The binder covered a largely helical face of an RNase III domain-containing protein from Aspergillus, a surface where aromatic and aliphatic side chains lie among charged ones. The target sequence may represent a single domain of that protein.

Target: MQSPRDFIEGAIAYNFKNKCIIDEAIQQTRNKRLAFLGDKVVALVIVDSWYRSKRSCGDGYKQLQNYASNRKLACQARGKHIDECIQPGPLNPLSSNPSIHSLATDVEAIVGAVWIDSGRNFGVVKGVMRRLELCPA

Starting binder, a 66-residue minibinder with three helices: NDDDDETEEEKDAREEREFKSEDSPYYPIHKAHRRLFKAFAAGDEAATVRLFAELRRLLLSHEREQ

At one end of this face, the target's Trp50, Tyr61 and Leu64 met the binder's Phe40. In the middle, the target's Leu44 lay against the binder's third helix, while its Arg33 and Phe36 met the first and second. The binder's tail reached the target's Glu24 and Arg120.

All structures and outcomes described here are a structural model's predictions, plausible but unverified by experiment. Each variant was built from, and compared with, the best design up to that point, called the parent sequence.

## Variant 1: K11R

The K11R variant's predicted grip on the target was tighter than before. Lys11, in the binder's first helix, had no consistent partner, whereas arginine lay against the target's His101. Arginine keeps the positive charge but reaches farther and ends in a flat group suited to lying on a ring, which may explain the gain. Although the binder's Arg56 lost contact with the target's Leu44, K11R became the parent sequence.

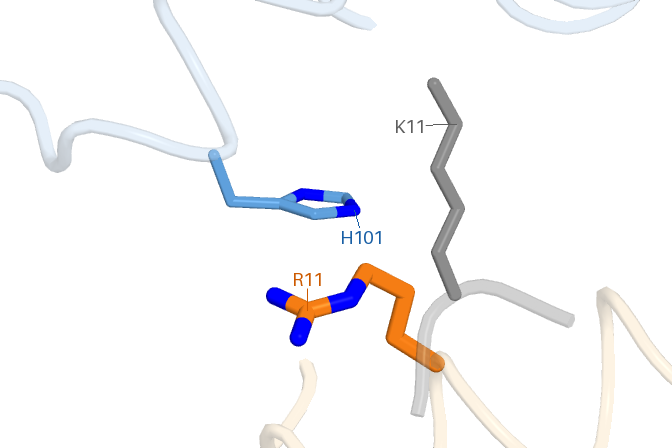
K11R beside the target's His101, with the old side chain in gray (overlaid on the new pose), the new one in orange and the target in blue. Dashes in these pictures mark polar contacts in a single prediction; the text follows the consensus of the predictions, so the two can differ.

## Variant 2: Y26H

If tested, Y26H would be expected to come out behind the parent sequence. Tyr26, in the binder's second helix, had rested against both Arg33 and Phe36 of the target, and histidine kept only Phe36. The smaller ring probably could not span the two. A new salt bridge from the binder's Asp12 to the target's Lys32 did not make up the difference.

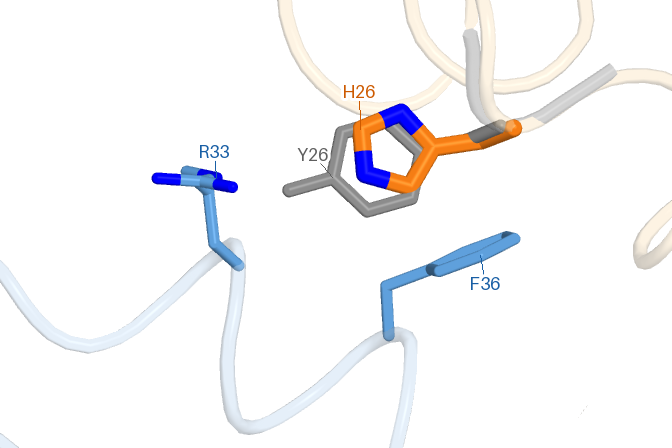
Y26H with the target's Arg33 and Phe36.

## Variant 3: Y26Q

After Y26Q, the modelled interface was less stable. Like histidine, glutamine touched the target's Phe36 but missed Arg33, and this time the binder's Glu18 also lost its salt bridge to Arg33. Both results suggested that position 26 benefits from a large aromatic ring that can cover the arginine and the phenylalanine together. Tyr26 stayed.

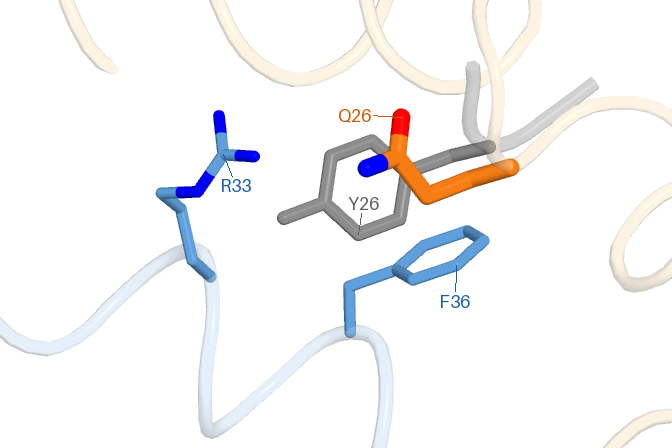
Y26Q with the target's Arg33 and Phe36.

## Variant 4: E8D

With E8D introduced, binding was predicted to stay about the same. Neither glutamate nor the shorter aspartate made a lasting contact with the target from this first-helix position, so there was apparently little to gain or lose. The edit was not kept.

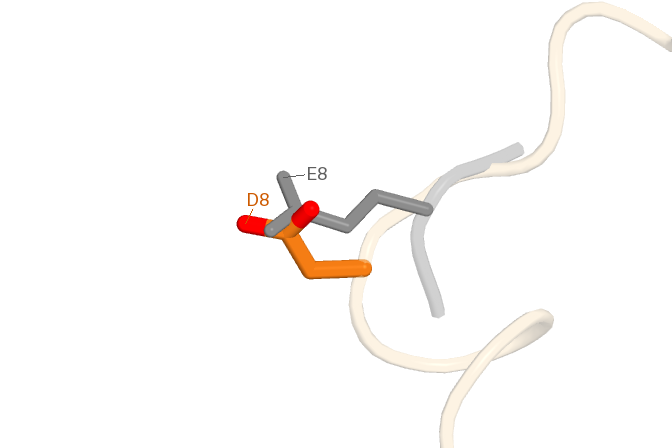
E8D, with no target residue near enough to draw.

## Variant 5: A41G

Swapping in A41G left a design predicted to bind about equally well. Ala41, in the binder's second helix, had leaned on the target's Tyr61, which glycine only grazed. That methyl group apparently contributed little, and the parent sequence was unchanged.

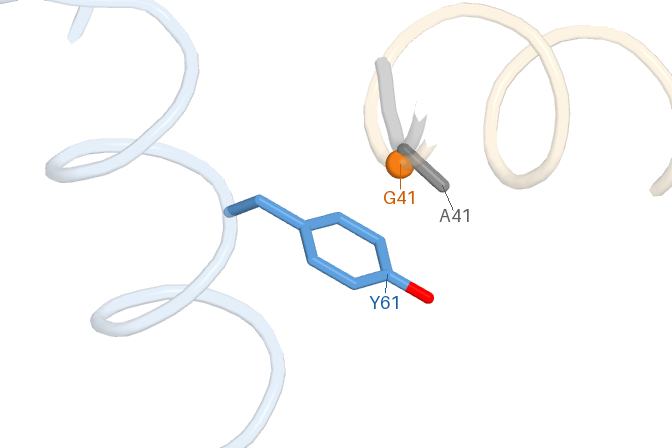
A41G beside the target's Tyr61.

## Variant 6: D44P/E63I

In the D44P/E63I variant, computed recognition of the target was poorer than in the parent sequence. Both positions lie in binder loops, and before and after the edits, 44 only skimmed the target's Cys57 and 63 its Arg120. Elsewhere, the binder's Glu18, Ile29 and Phe37 lost their respective contacts with the target's Arg33, Phe36 and Ala43, though a few others formed. Proline may have constrained the loop between helices, but neither edit was tried alone.

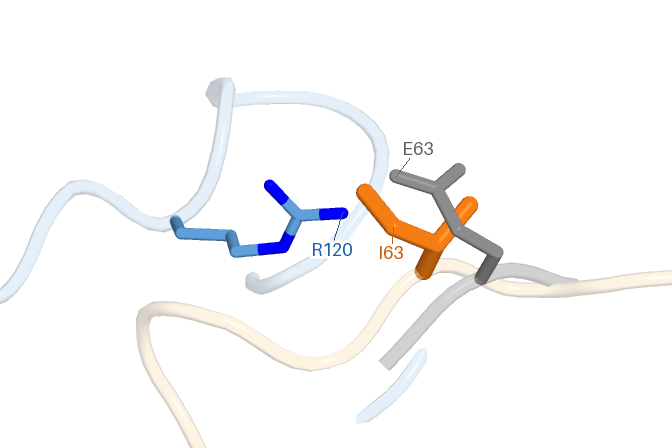
E63I beside the target's Arg120.

## Variant 7: R14P/A41L

The R14P/A41L variant's modelled hold on the target was looser than before. Proline gave up the faint contact between the binder's Arg14 and the target's Lys32, while leucine touched the target's Tyr61 as alanine had. The Glu18 bridge to the target's Arg33 disappeared, as did contacts with the target's Ala43 and Trp50. Proline lacks the backbone hydrogen that a helix needs and may have distorted the first helix, although crowding by leucine could also have contributed.

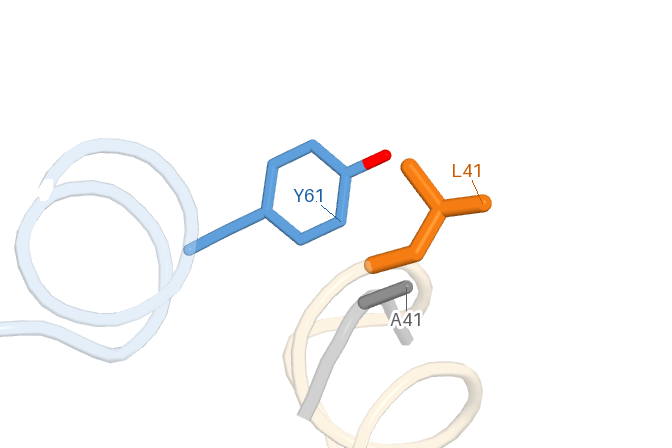
A41L beside the target's Tyr61.

## Variant 8: S61A

In a test, S61A would be expected to finish level with the parent sequence. Alanine generally suits a helix better than serine, but at this position in the binder's third helix neither engaged the target. Ser61 remained.

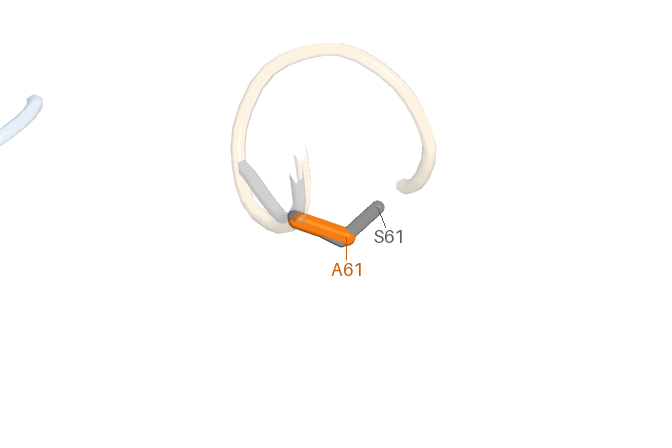
S61A, with no target residue within drawing range.

## Variant 9: D4E

The predicted interface after D4E was about as stable as before. Asp4, in the binder's opening loop, had brushed the target's Leu91, and the longer glutamate settled against the target's Ser102. A new contact from a probably flexible end seemed to be worth little, and the edit was dropped.

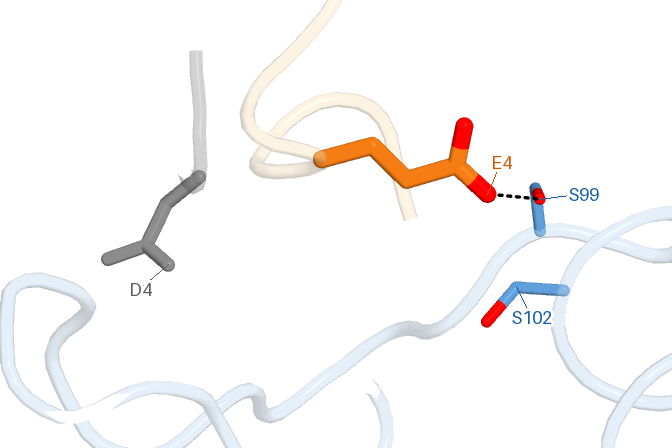
D4E near the target's Ser99 and Ser102, with the old binder overlaid on the new pose.

## Variant 10: F37R/R64V

Introducing F37R/R64V was predicted to leave binding about where it was. In the binder's second helix, Phe37 had contacted the target's Ala43 and Leu64, while arginine only grazed the target's Tyr61 and Leu64. In the tail, valine kept the contact with the target's Ile116 but, being uncharged, lost Arg64's salt bridge to the target's Glu24.

The binder also moved on the target. Its Glu6 reached the target's His101, and its Arg11 paired with the target's Asp39 while approaching the like-charged Lys40. Its Glu18 and Phe19 let go of the target's Arg33. Gains and losses may have cancelled, and the pair was not kept.

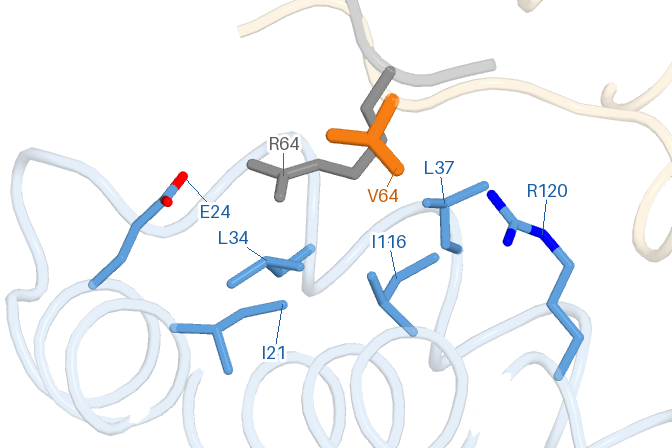
R64V among the target's Ile21, Glu24, Leu34, Leu37, Ile116 and Arg120.

## Variant 11: D4S

Swapping in D4S gave an equally good binder in the prediction. Serine removed both the charge and the marginal contact with the target's Leu91. Together with D4E, this suggested that the binder's position 4 mattered little, and aspartate stayed.

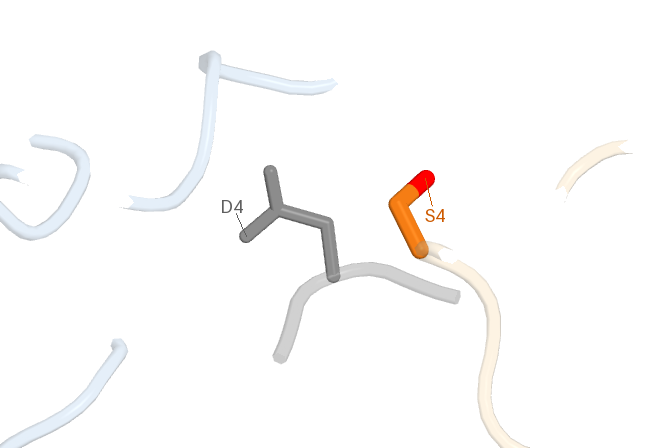
D4S, with the old binder overlaid on the new pose and no target residue close enough to show.

## Variant 12: R14Q

With R14Q, predicted recognition of the target matched that of the parent sequence. Glutamine lost the slight contact with the target's Lys32, while the binder's Leu60 and Arg64 picked up the target's Phe122 and Leu37, respectively. The edit was not kept, but it indicated that Arg14 was dispensable. The decline with R14P/A41L therefore more likely came from proline itself or from the leucine.

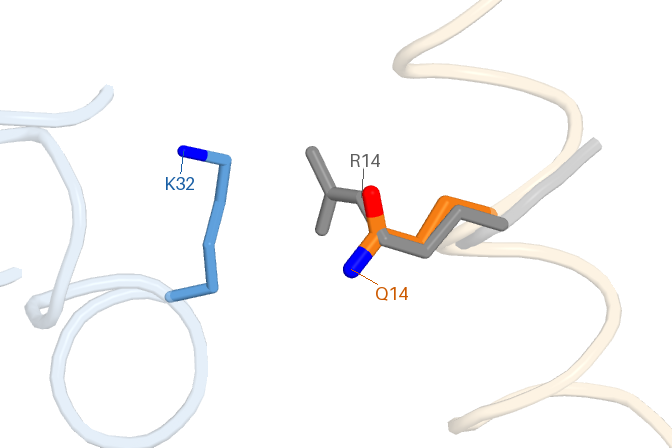
R14Q beside the target's Lys32.

## Variant 13: F40Y/L60Y

The F40Y/L60Y variant's computed grip was far looser than before. Phe40, in the binder's second helix, had sat among the target's Val47, Trp50, Cys57, Gly60, Tyr61 and Leu64. Tyrosine kept these neighbours and hydrogen-bonded to the backbone of Gly60. In the third helix, Tyr60 kept leucine's contact with the target's Trp115 and added the target's Arg120, including a hydrogen bond from the binder's backbone. The Glu18 bridge to the target's Arg33 was lost.

New hydrogen bonds need not help, because a buried hydroxyl takes up room and must shed its water. That cost in the largely nonpolar pocket around position 40 was a plausible cause, though the two edits were not separated.

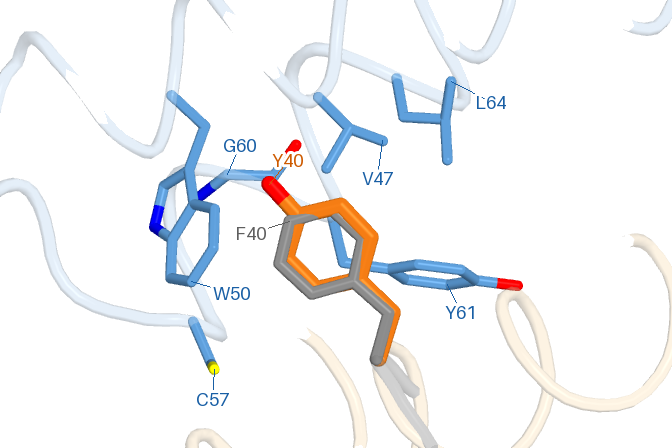
F40Y among the target's Val47, Trp50, Cys57, Gly60, Tyr61 and Leu64.

## Variant 14: E45Q/F52H

If tested, E45Q/F52H should, by the prediction, trail the parent sequence. Both edits lay in the binder's third helix. Gln45 touched the target's Trp50 and Cys57 as glutamate had. His52 kept phenylalanine's contacts with the target's Leu44, Val47 and Asp48 and added hydrogen bonding to the target's backbone there, while the Glu18 bridge to the target's Arg33 again vanished. A smaller, polar ring may have suited this mostly nonpolar patch poorly, but the lost charge at 45 could not be ruled out.

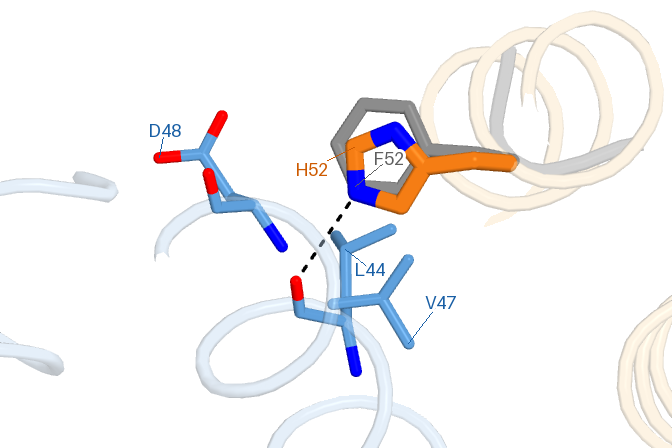
F52H against the target's Leu44, Val47 and Asp48.

## Variant 15: L60F

After L60F, the modelled interface was roughly as stable as before. Phenylalanine kept the binder's contact with the target's Trp115 and engaged the target's Arg120 just as tyrosine had, backbone hydrogen bond included. Leu60 stayed, but the tolerance of a ring here pointed toward F40Y as the costlier half of variant 13, without excluding an effect of Tyr60's hydroxyl.

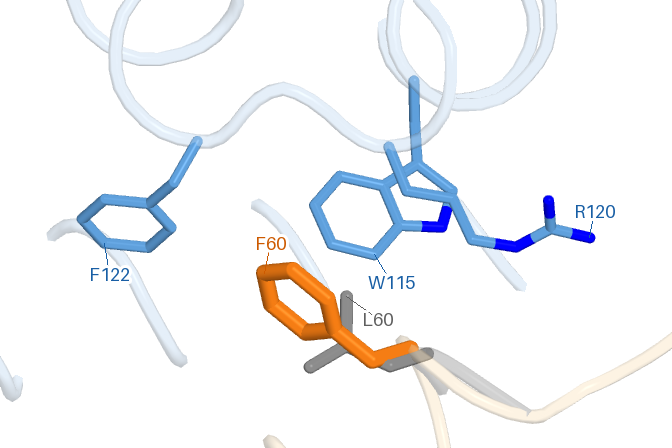
L60F near the target's Trp115, Arg120 and Phe122.

## Variant 16: R56Q

Binding was expected to remain much the same with R56Q. In the parent sequence, Arg56 of the third helix lay against the target's Phe122, and glutamine met the target's Leu44 instead. Arginine had itself switched between these partners in other variants, so neither contact seemed decisive. The edit was set aside.

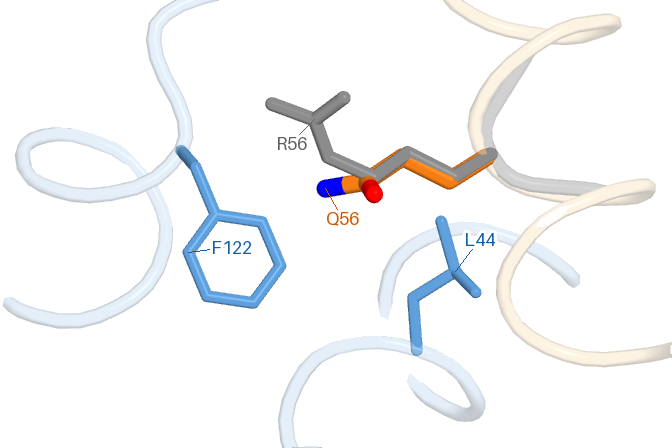
R56Q with the target's Leu44 and Phe122.

## Variant 17: F37L/E63A

Swapping in F37L/E63A left the binder's predicted strength about equal. Leucine gave up Phe37's contact with the target's Ala43 and only skimmed the target's Tyr61 and Leu64. Alanine lost Glu63's faint touch on the target's Arg120, and the binder's Leu59 slipped off the target's Val41. The pair was not kept, but it suggested that the ring at 37 was not essential.

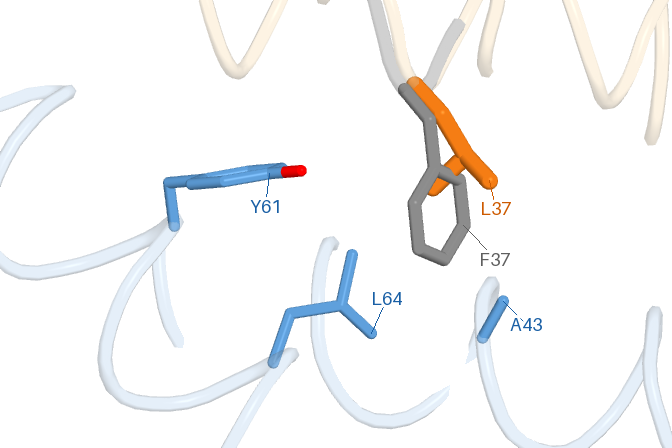
F37L near the target's Ala43, Tyr61 and Leu64.

## Variant 18: F37R/A41G

In the F37R/A41G variant, predicted recognition of the target improved over the parent sequence. Arg37 lost phenylalanine's contact with the target's Ala43 but lay against the target's Leu64, while Gly41 only grazed the target's Tyr61. Farther off, the binder's Glu6 gained contact and a hydrogen bond with the target's His101, although its Arg11 drew near the like-charged Lys40 of the target.

The local contacts did not explain the gain. Positions 37 and 41 are a helical turn apart, so glycine may have made room for arginine and let the binder settle differently. A41G alone had been neutral and F37R was never tried alone, so the credit belonged to the pair, which joined K11R in the parent sequence.

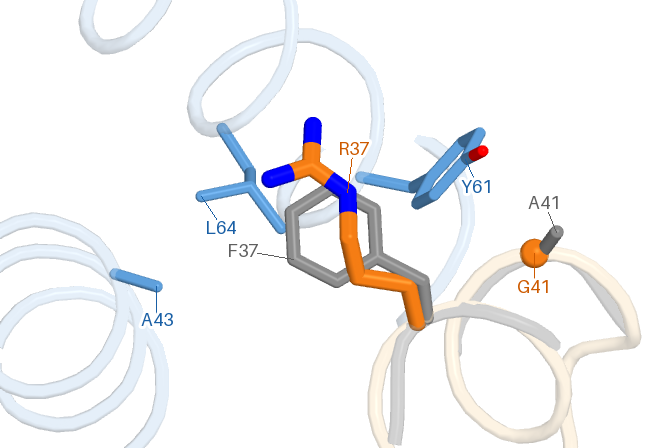
F37R/A41G near the target's Ala43, Tyr61 and Leu64.

## Variant 19: E8D/H62L

The E8D/H62L variant's predicted grip was neither tighter nor looser than before. In the new parent sequence, the binder's Glu8 hydrogen-bonded to the target's Tyr61, whereas aspartate only brushed the target's Gln65. In the tail, leucine lost His62's contact with the target's Leu37 but kept the backbone hydrogen bond to the target's Arg120, which needs no particular side chain. The lost contacts apparently mattered little, and neither edit was kept.

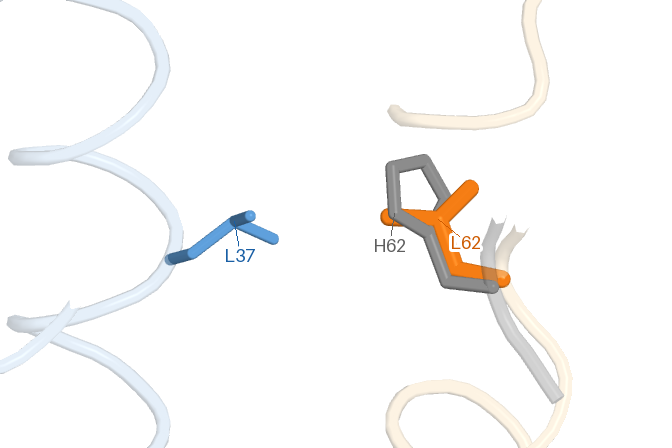
H62L beside the target's Leu37.

## The final design

The best design overall was variant 18, carrying K11R/F37R/A41G. It had a confidently modelled interface and was predicted to bind better than the starting design.

Final binder: NDDDDETEEERDAREEREFKSEDSPYYPIHKAHRRLRKAFGAGDEAATVRLFAELRRLLLSHEREQ

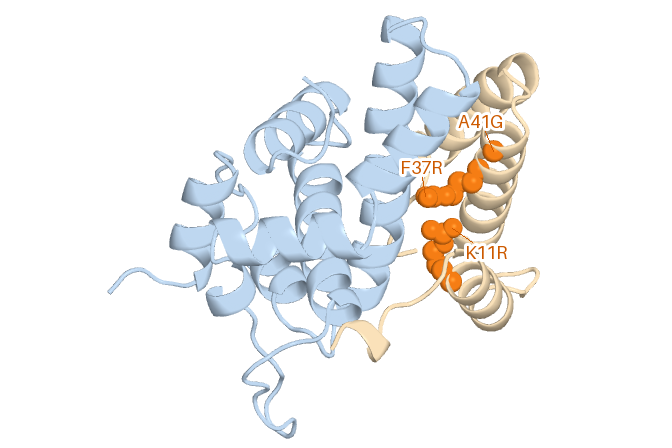
The whole final complex, with the target in pale blue, the binder in pale orange and the side chains that differ from the start as orange spheres.

## What this target wants from a binder

The predictions favored a nonpolar core, with the binder's Phe40 in the pocket bounded by the target's Trp50, Tyr61 and Leu64, and its Phe52 over the target's Leu44 and Val47. The binder's Leu55 and Leu59, never varied, extended this surface, and either leucine or phenylalanine at 60 suited the target's Trp115.

Against the target's Arg33 and Phe36, the predictions favored the large ring of Tyr26. The binder's Glu18 added a salt bridge to Arg33 that was missing from most variants predicted to be weaker, though also from a neutral one. Arginine was preferred to lysine at binder position 11, where it first met the target's His101 and finally paired with its Asp39. Arg37 with Gly41 was favored as a combination beside the target's Leu64 and Tyr61, while binder positions 4, 8, 56 and 61 tolerated the substitutions tried.

The clearest thing to avoid was a smaller polar side chain at 26. On the less certain evidence of paired edits, the predictions also argued against proline at 14 or 44, and against adding polarity at 40 or 52, even when it brought a new hydrogen bond.